Mutations in an antibody Fv against an archaeal MIP18 family-like protein

The target was a MIP18 family-like domain-containing protein from Archaea.

Target sequence: MTTLEDEVFSRLRSIRDPVSGAPAIPLLLTVNVQDLGDGLVRIVISPRDPYSPTLLSYAEAVKSVALKVAGVKKILIECRNHVMADLINMRLNQGP

Starting Fv, numbered sequentially along each chain: VH: EVKLQESGPGLVAPSQSLSITCTVSGFSLTSYFVNWVRQPPGKGLEWLGMISKDGNSFYNSALKSRLSISKDNSKSQVFLKMNSLQTDDTARYYCARVEGKSGPPSMDYWGQGTSVTVSS VL: DIELTQSPASLAVSLGQRATISCRASKSLLLFGDYLLFWYQQKPGQPPKLLIYLASNRASGVPDRFWGSGSGTDFTLNIHPVEEEDAATYYCQHHYSSPLTFGAGTKLEIK

This is the structural model for those sequences.
């Protein structure tokens, strides 16, 4: 019944805006989760504000939370629709 | 050589719709965001919205209900449509490239702009 | 919305002197160690031209006599020495968050 994609997405909904306490997904950003098999999961993030000053911080939280899900071995993460996406993606993909 | 050029109708009656085309060369629309900015005669600049390299559009909330931004990557064209024009929509309309690929974002290249007058 | 307040609204400067234009933001523009504040020059009948990005960096082809400074909420554009071709309106602008906003402009005249 529950797929790895569903499990990851469910866990990501726990991420909150620390100021308002409201769910960050979908209010501040949207995510698409794709299971590529063998523990490899791809996550694409898109902010509601293409200039969002907080996108990197939320993307780091997404990566961290997703890696804790049982069955996940590696995250491929990509931010889109942000004017600094290339810089943000470089920082997100520096480590394992 | 990076170039942007706007073309539009010039004169539009109130309550009608505006359509402007921004034609670009020297770069790919799949690699850069494009902003739309307008300037009423003798006044300052107002950001209207943008389209991402992935084709998603974002708008100034004050104008969102009247604006539509889209593009055709294969034709190197970005489109601005605005509905329900009023006389205070009279302005020069610009498209501008957003440079963020090799550094922090800026509007580094602008078109010449196209003048739009809303008058009966 | 972030408000950018430019001063003065107009400025008349003699050839060879220094022009100083101020821009104050309603909140800090600091992000990732950079101030997301930009300066544009606009001559009559022309589109705006990028002069300064990230508060203090000259855009490609901009002469050394233009320089920007500032931090937090307070920024300046300096032109020294002022030349005849510098007669224009200058705008500050931010990329910190949507909506993007511009200052009201400062008109520089050569006297």
């Amino acid at each position: 019944m529950t797929t790895l994609e569903d499990e990851v997405f469910s866990r990501l909904r726990s991420i909150r805006d620390p100021v308002s306490g409201a769910p960050a997904i979908p209010l501040l950003l949207t995510v698409n989760v794709q299971d590529l098999g063998d523990g490899l999961v791809r996550i694409v993030i898109s902010p509601r504000d293409p200039y969002s000053p907080t996108l990197l911080s939320y993307a780091e939280a997404v990566k961290s939370v997703a890696l804790k899900v049982a069955g996940v071995k590696k995250i491929l993460i990509e931010c889109r629709n942000h004017v600094m996406a290339d810089l943000i993606n470089m920082r997100l993909n520096q480590g394992p | 050589e990076v170039k942007l050029q706007e073309s539009g109708p010039g004169l539009v009656a109130p309550s009608q719709s505006l359509s402007i085309t921004c034609t670009v060369s020297g770069f790919s629309l799949t690699s850069y965001f494009v902003n739309w900015v307008r300037q009423p005669p003798g006044k300052g600049l107002e950001w209207l919205g943008m389209i991402s390299k992935d084709g998603n559009s974002f708008y100034n909330s004050a104008l969102k209900s009247r604006l539509s931004i889209s593009k055709d990557n294969s034709k190197s064209q970005v489109f601005l449509k605005m509905n329900s024009l009023q006389t205070d929509d009279t302005a020069r309309y610009y498209c501008a490239r957003v440079e963020g690929k090799s550094g922090p974002p800026s509007m580094d290249y602008w078109g010449q702009g196209t003048s739009v007058t809303v008058s009966s | 919305d972030i408000e950018l307040t430019q001063s003065p609204a107009s400025l008349a400067v003699s050839l060879g002197q220094r022009a100083t234009i101020s821009c104050r933001a309603s909140k800090s523009l600091l992000l990732f160690g950079d101030y997301l504040l930009f300066w544009y020059q606009q001559k009559p009948g022309q589109p705006p031209k990028l002069l300064i990005y990230l508060a203090s960096n000259r855009a490609s082809g901009v002469p050394d006599r233009f320089w920007g400074s500032g931090s937090g909420t307070d920024f300046t554009l300096n032109i020294h020495p002022v030349e005849e071709e510098d007669a224009a309106t200058y705008y500050c602008q931010h990329h910190y968050s949507s909506p993007l906003t511009f200052g009201a402009g400062t008109k520089l005249e050569i006297k």

All structures and outcomes were computed predictions of the binding interface, not measurements.

Round 1. With VH N56D and VL S98Y, predicted affinity was lower. VH N56 in CDR-H2 had hydrogen-bonded to target N81, and VL S98 in CDR-L3 to target D49. Added charge or bulk may have disturbed these polar pairings, but the variant could not be placed reliably. The starting Fv remained the working design.

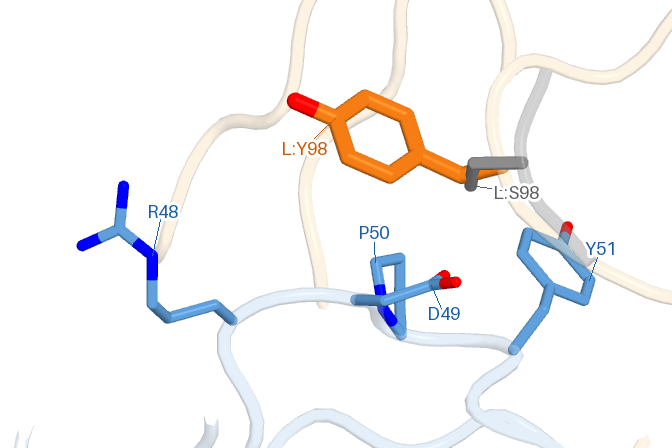
VL S98Y beside target R48, D49, P50 and Y51, with the old side chain gray, the new one orange and target residues blue. Here and below, any dashes link polar atoms that lie close in one sampled model; the text goes by what most predictions agree on, which may be fewer bonds.

Round 2. VH G100W and VL L31T sent computed binding down and were discarded. VH G100 in CDR-H3 had only grazed target V83, while VL L31 in CDR-L1 had rested against target P53. No dependable binding geometry emerged, so crowding by tryptophan and loss of a nonpolar contact were both possible.

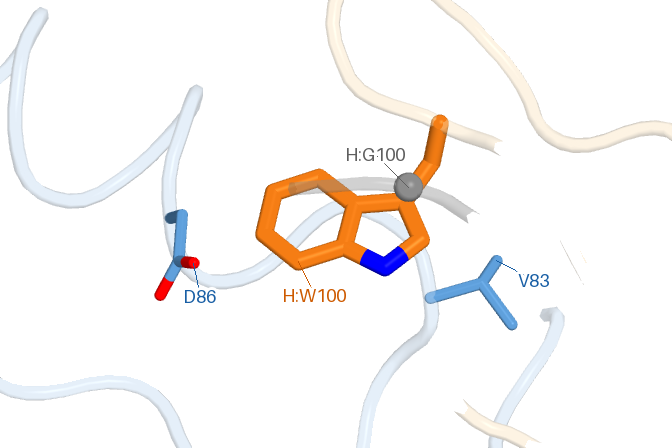
VH G100W with target V83 and D86.

Round 3. The modelled interface deteriorated with VH F33T/N35V, which was not kept. In CDR-H1, VH F33 had covered target N81, H82 and V83, and VH N35 had hydrogen-bonded to target Y51. The new contacts were uncertain, but threonine offers much less surface, and a valine side chain cannot form that bond.

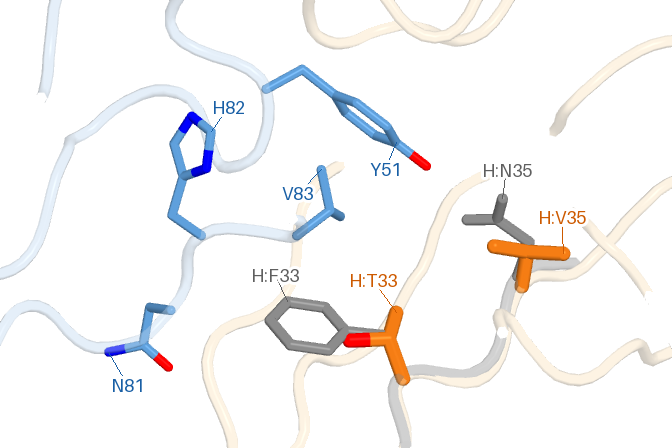
VH F33T/N35V laid onto the earlier design's pose, with target Y51, N81, H82 and V83.

Round 4. VH D54Y with VL S98W was expected to reduce affinity and was dropped. VH D54 had lightly touched target R80 and N81; the variant's placement was unresolved. As in round 1, an aromatic residue replaced the serine bonded to target D49, suggesting that this site suits a small polar residue, although neither round isolated it.

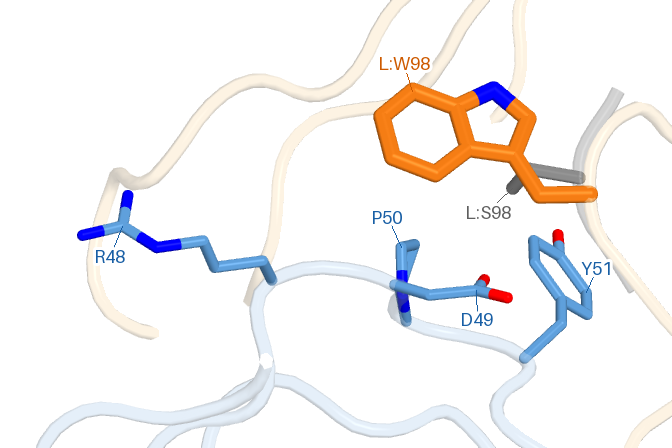
VL S98W with target R48, D49, P50 and Y51.

Round 5. Computed binding went up with VH P104Y/S106L, and both entered the working design. Neither original CDR-H3 residue had contacted the target consistently. VH Y104 now lay against target M84 and L87, while VH L106 still had no lasting contact. Covering those nonpolar side chains with a ring plausibly helped, though the mutations were not tested separately.

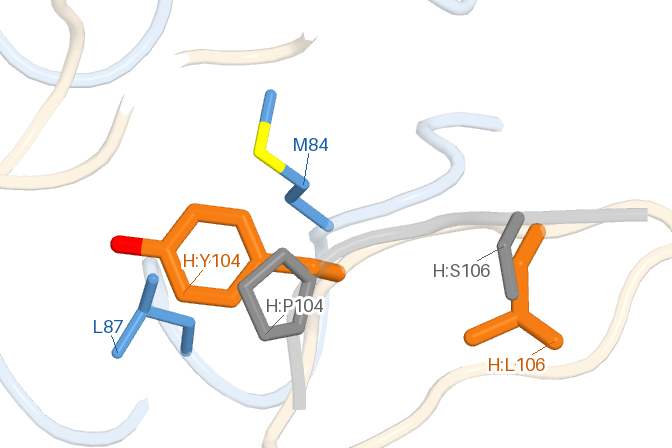
VH P104Y/S106L with target M84 and L87.

Round 6. VH F33L and VL L36P gave much lower predicted affinity and were rejected. The pair removed the aromatic ring over target N81, H82 and V83, and a CDR-L1 leucine that had brushed target M84. Leucine may have replaced the ring poorly, or proline may have distorted its loop; the modelled complex was too uncertain to tell.

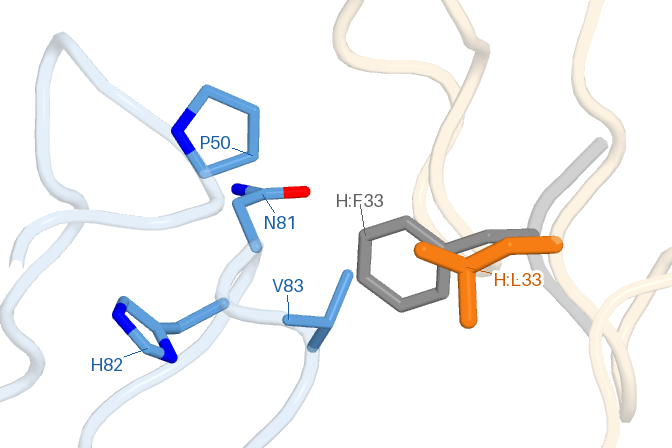
VH F33L laid onto the earlier design's pose, with target P50, N81, H82 and V83.

Round 7. With VL H95Y alone, the modelled interface deteriorated sharply, and histidine was retained. This CDR-L3 residue had sat against target Y51. The variant had no trustworthy orientation on the target, possibly because the larger ring could not fit beside that tyrosine.

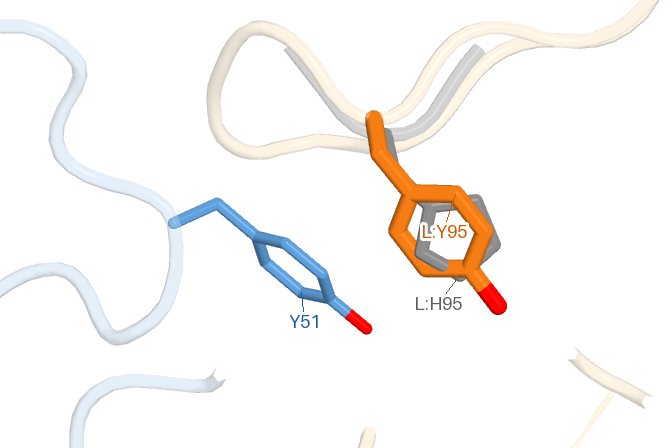
VL H95Y with target Y51.

Round 8. Predicted affinity was higher with VL D34N, which was carried forward. Neither residue at this CDR-L1 position made persistent contact with the target, so contacts did not explain the gain. Removing the negative charge may have acted indirectly.

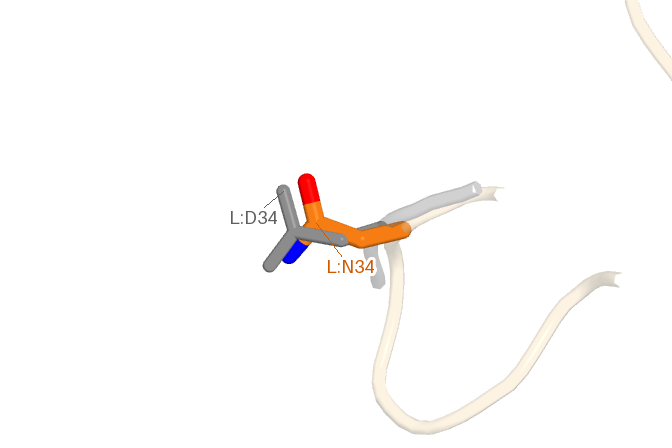
VL D34N, with no target residue close enough to be drawn.

Round 9. VH Y104R and VL Y96N were expected to reduce affinity greatly, and neither was kept. VH Y104 had covered target M84 and L87, and VL Y96 had packed against target P53. The new contacts could not be established, but charged or small polar side chains probably suited these nonpolar surfaces less than rings did.

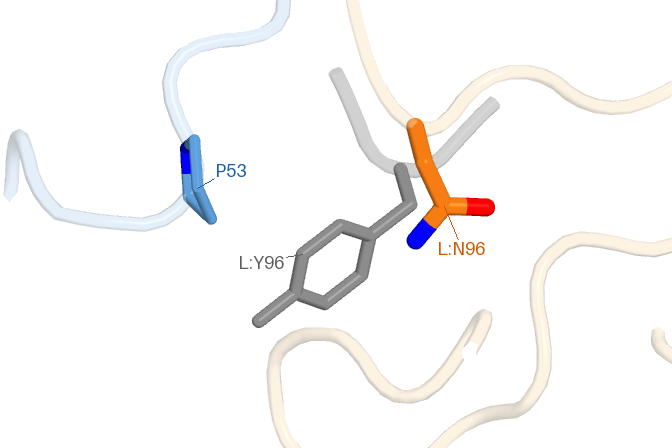
VL Y96N with target P53.

Round 10. With VH F33I and VL L31F, computed binding went down steeply, leaving the working design unchanged. VH I33 met target P50 instead of N81, H82 and V83. VL F31 kept target P53 and M84 and added H82 and I88. However, the Fv shifted, losing hydrogen bonds from VH N35 to target Y51 and VH S52 to target N81, plus VH M50 packing against target V83. These losses apparently outweighed the new contacts.

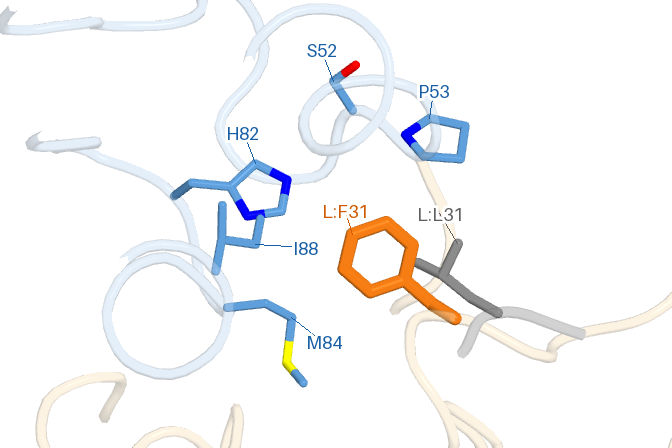
VL L31F with target S52, P53, H82, M84 and I88.

Round 11. The modelled interface improved with VH G100N and VL H95S, and both were adopted. VH N100 hydrogen-bonded to the backbone of target V83, where glycine had no stable contact. VL S95 still packed against target Y51, though without the hydrogen bond histidine had made in the working design. The new bond, extra room around the tyrosine, or both could have contributed.

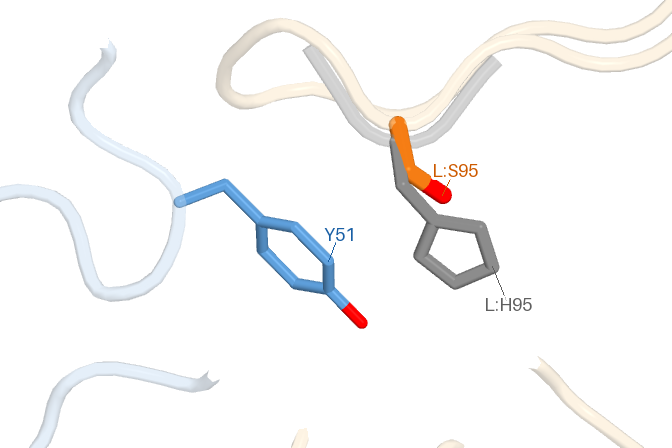
VL H95S with target Y51.

Round 12. VH S102W with VL L31V/A59E was expected to enhance affinity and joined the working design. VH W102, like serine, only skimmed target L87, and VL position 59 in CDR-L2 remained without consistent contact. VL V31 kept target M84, but both it and VL S97 lost target P53. These contacts did not account for the improvement.

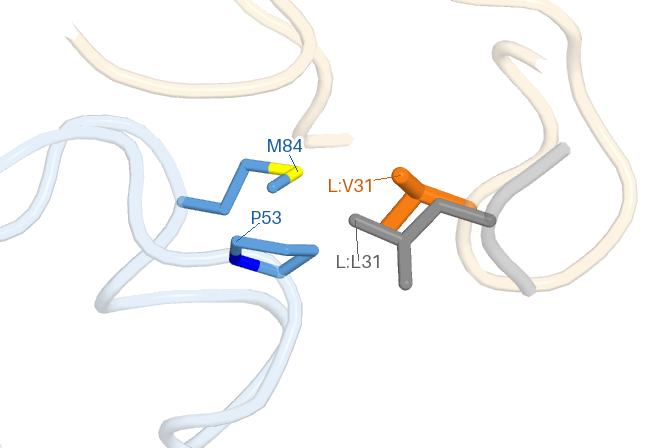
VL L31V with target P53 and M84.

Round 13. Predicted affinity was far lower with VH N56F/F58L, which was discarded. VH F56 met target R48 and P50 but gave up the hydrogen bond to N81. VH L58 kept target P50 while losing R48 and N81. Elsewhere, some packing was gained and some lost, and the VL S98 backbone bond to target D49 disappeared. Releasing target N81 from both positions was a likely cost.

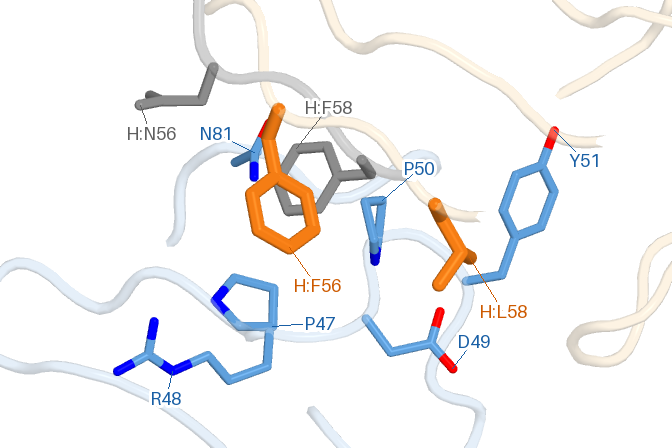
VH N56F/F58L with target P47 to Y51 and N81.

Round 14. VL S95I/Y96L made the modelled interface deteriorate markedly and was not retained. VL I95 still touched target Y51, and VL L96 target P53. The losses lay in the other chain: VH M50 and N100 released target V83, and VH P105 left target Y51. The branched side chains may have disturbed how the target sat between VH and VL.

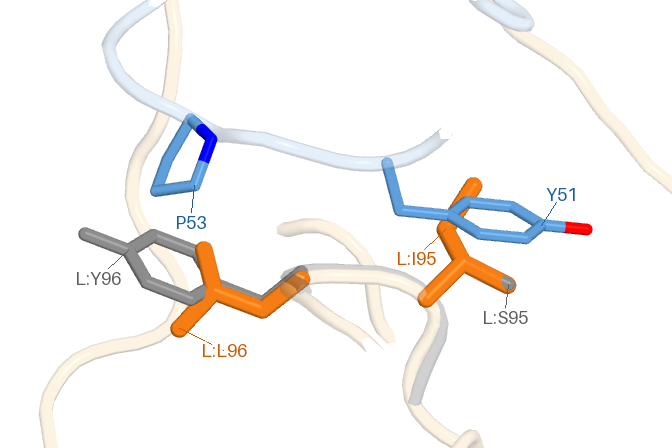
VL S95I/Y96L with target Y51 and P53.

Round 15. With VH D54E and VL F32L, computed binding went up, and both were kept. The longer VH E54 turned a marginal contact into packing against target R80 and N81, with a hydrogen bond to the latter's backbone. VL L32 retained target L56 and M84 but relinquished L87, I88 and R91, while VL V31 regained target P53. Glutamate's reach or an easier CDR-L1 fit may have been responsible.

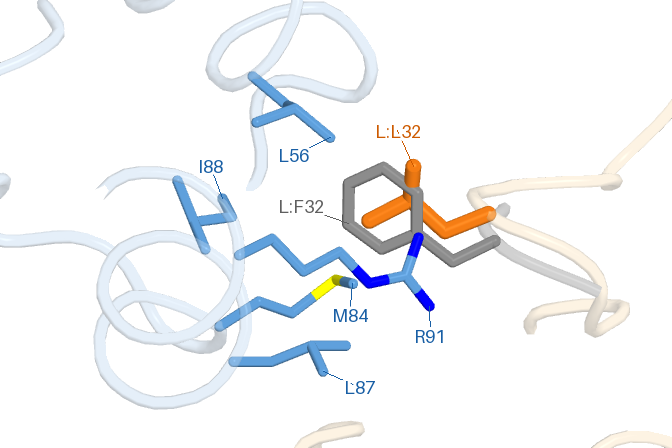
VL F32L with target L56, M84, L87, I88 and R91.

Round 16. VH N35M/F58H/N100S gave much lower predicted affinity and was rejected. VH M35 touched target Y51 without the former hydrogen bond, and VH H58 kept target P50 but not R48 or N81. VH S100 lost the bond to target V83, merely grazing D86. The VL S98 backbone bond to target D49 also went. Losing several polar anchors probably outweighed new packing between VL L32 and target L87.

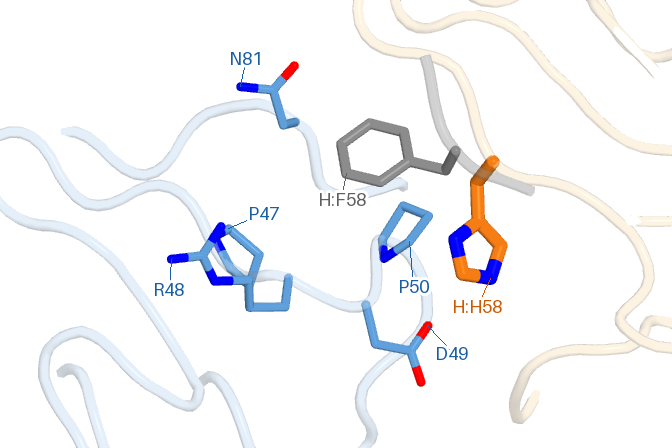
VH F58H with target P47, R48, D49, P50 and N81.

The best design was the working design from round 15, carrying VH D54E/G100N/S102W/P104Y/S106L and VL L31V/F32L/D34N/A59E/H95S. Its predicted affinity was far higher than that of the starting Fv, and its interface was modelled with confidence.

Final sequence: VH: EVKLQESGPGLVAPSQSLSITCTVSGFSLTSYFVNWVRQPPGKGLEWLGMISKEGNSFYNSALKSRLSISKDNSKSQVFLKMNSLQTDDTARYYCARVENKWGYPLMDYWGQGTSVTVSS VL: DIELTQSPASLAVSLGQRATISCRASKSLLVLGNYLLFWYQQKPGQPPKLLIYLASNRESGVPDRFWGSGSGTDFTLNIHPVEEEDAATYYCQHSYSSPLTFGAGTKLEIK

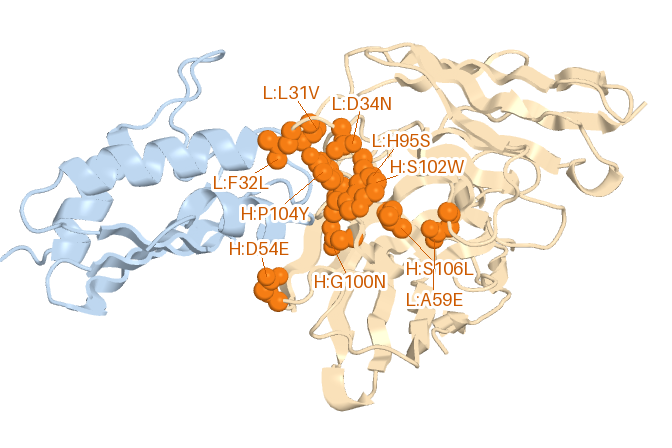
The final complex, with the target pale blue, the binder pale orange and side chains that differ from the start as orange spheres.

Overall, the predictions favored a binder that held two target loops through hydrogen bonds flanked by nonpolar packing. On the target loop from R48 to P53, this meant small polar residues at VL S98 for target D49 and VH N35 for target Y51, with aromatic rings at VH F58 and VL Y96 against the prolines. VH M50 and P105, VL L100 and a compact VL S95 surrounded target Y51.

On the target loop from R80 to M84, the predictions favored an aromatic VH F33 and hydrogen-bonding side chains at VH S52, E54, N56 and N100, directed at target N81 and the V83 backbone. Nearby, positively charged VH K53 formed a salt bridge with target D86. Aromatic VH Y104 and modestly sized aliphatic VL V31 and L32 covered the nonpolar patch around target M84.

The clearest change to avoid was tyrosine at VL 95. On evidence from combined mutations only, the predictions also disfavored aromatics at VL 98, replacing the aromatic residues at VH 33, 58 or 104 or VL 96, and exchanging the asparagines at VH 35 or 56. Extra packing did not raise computed binding when the hydrogen bonds anchoring both loops were lost.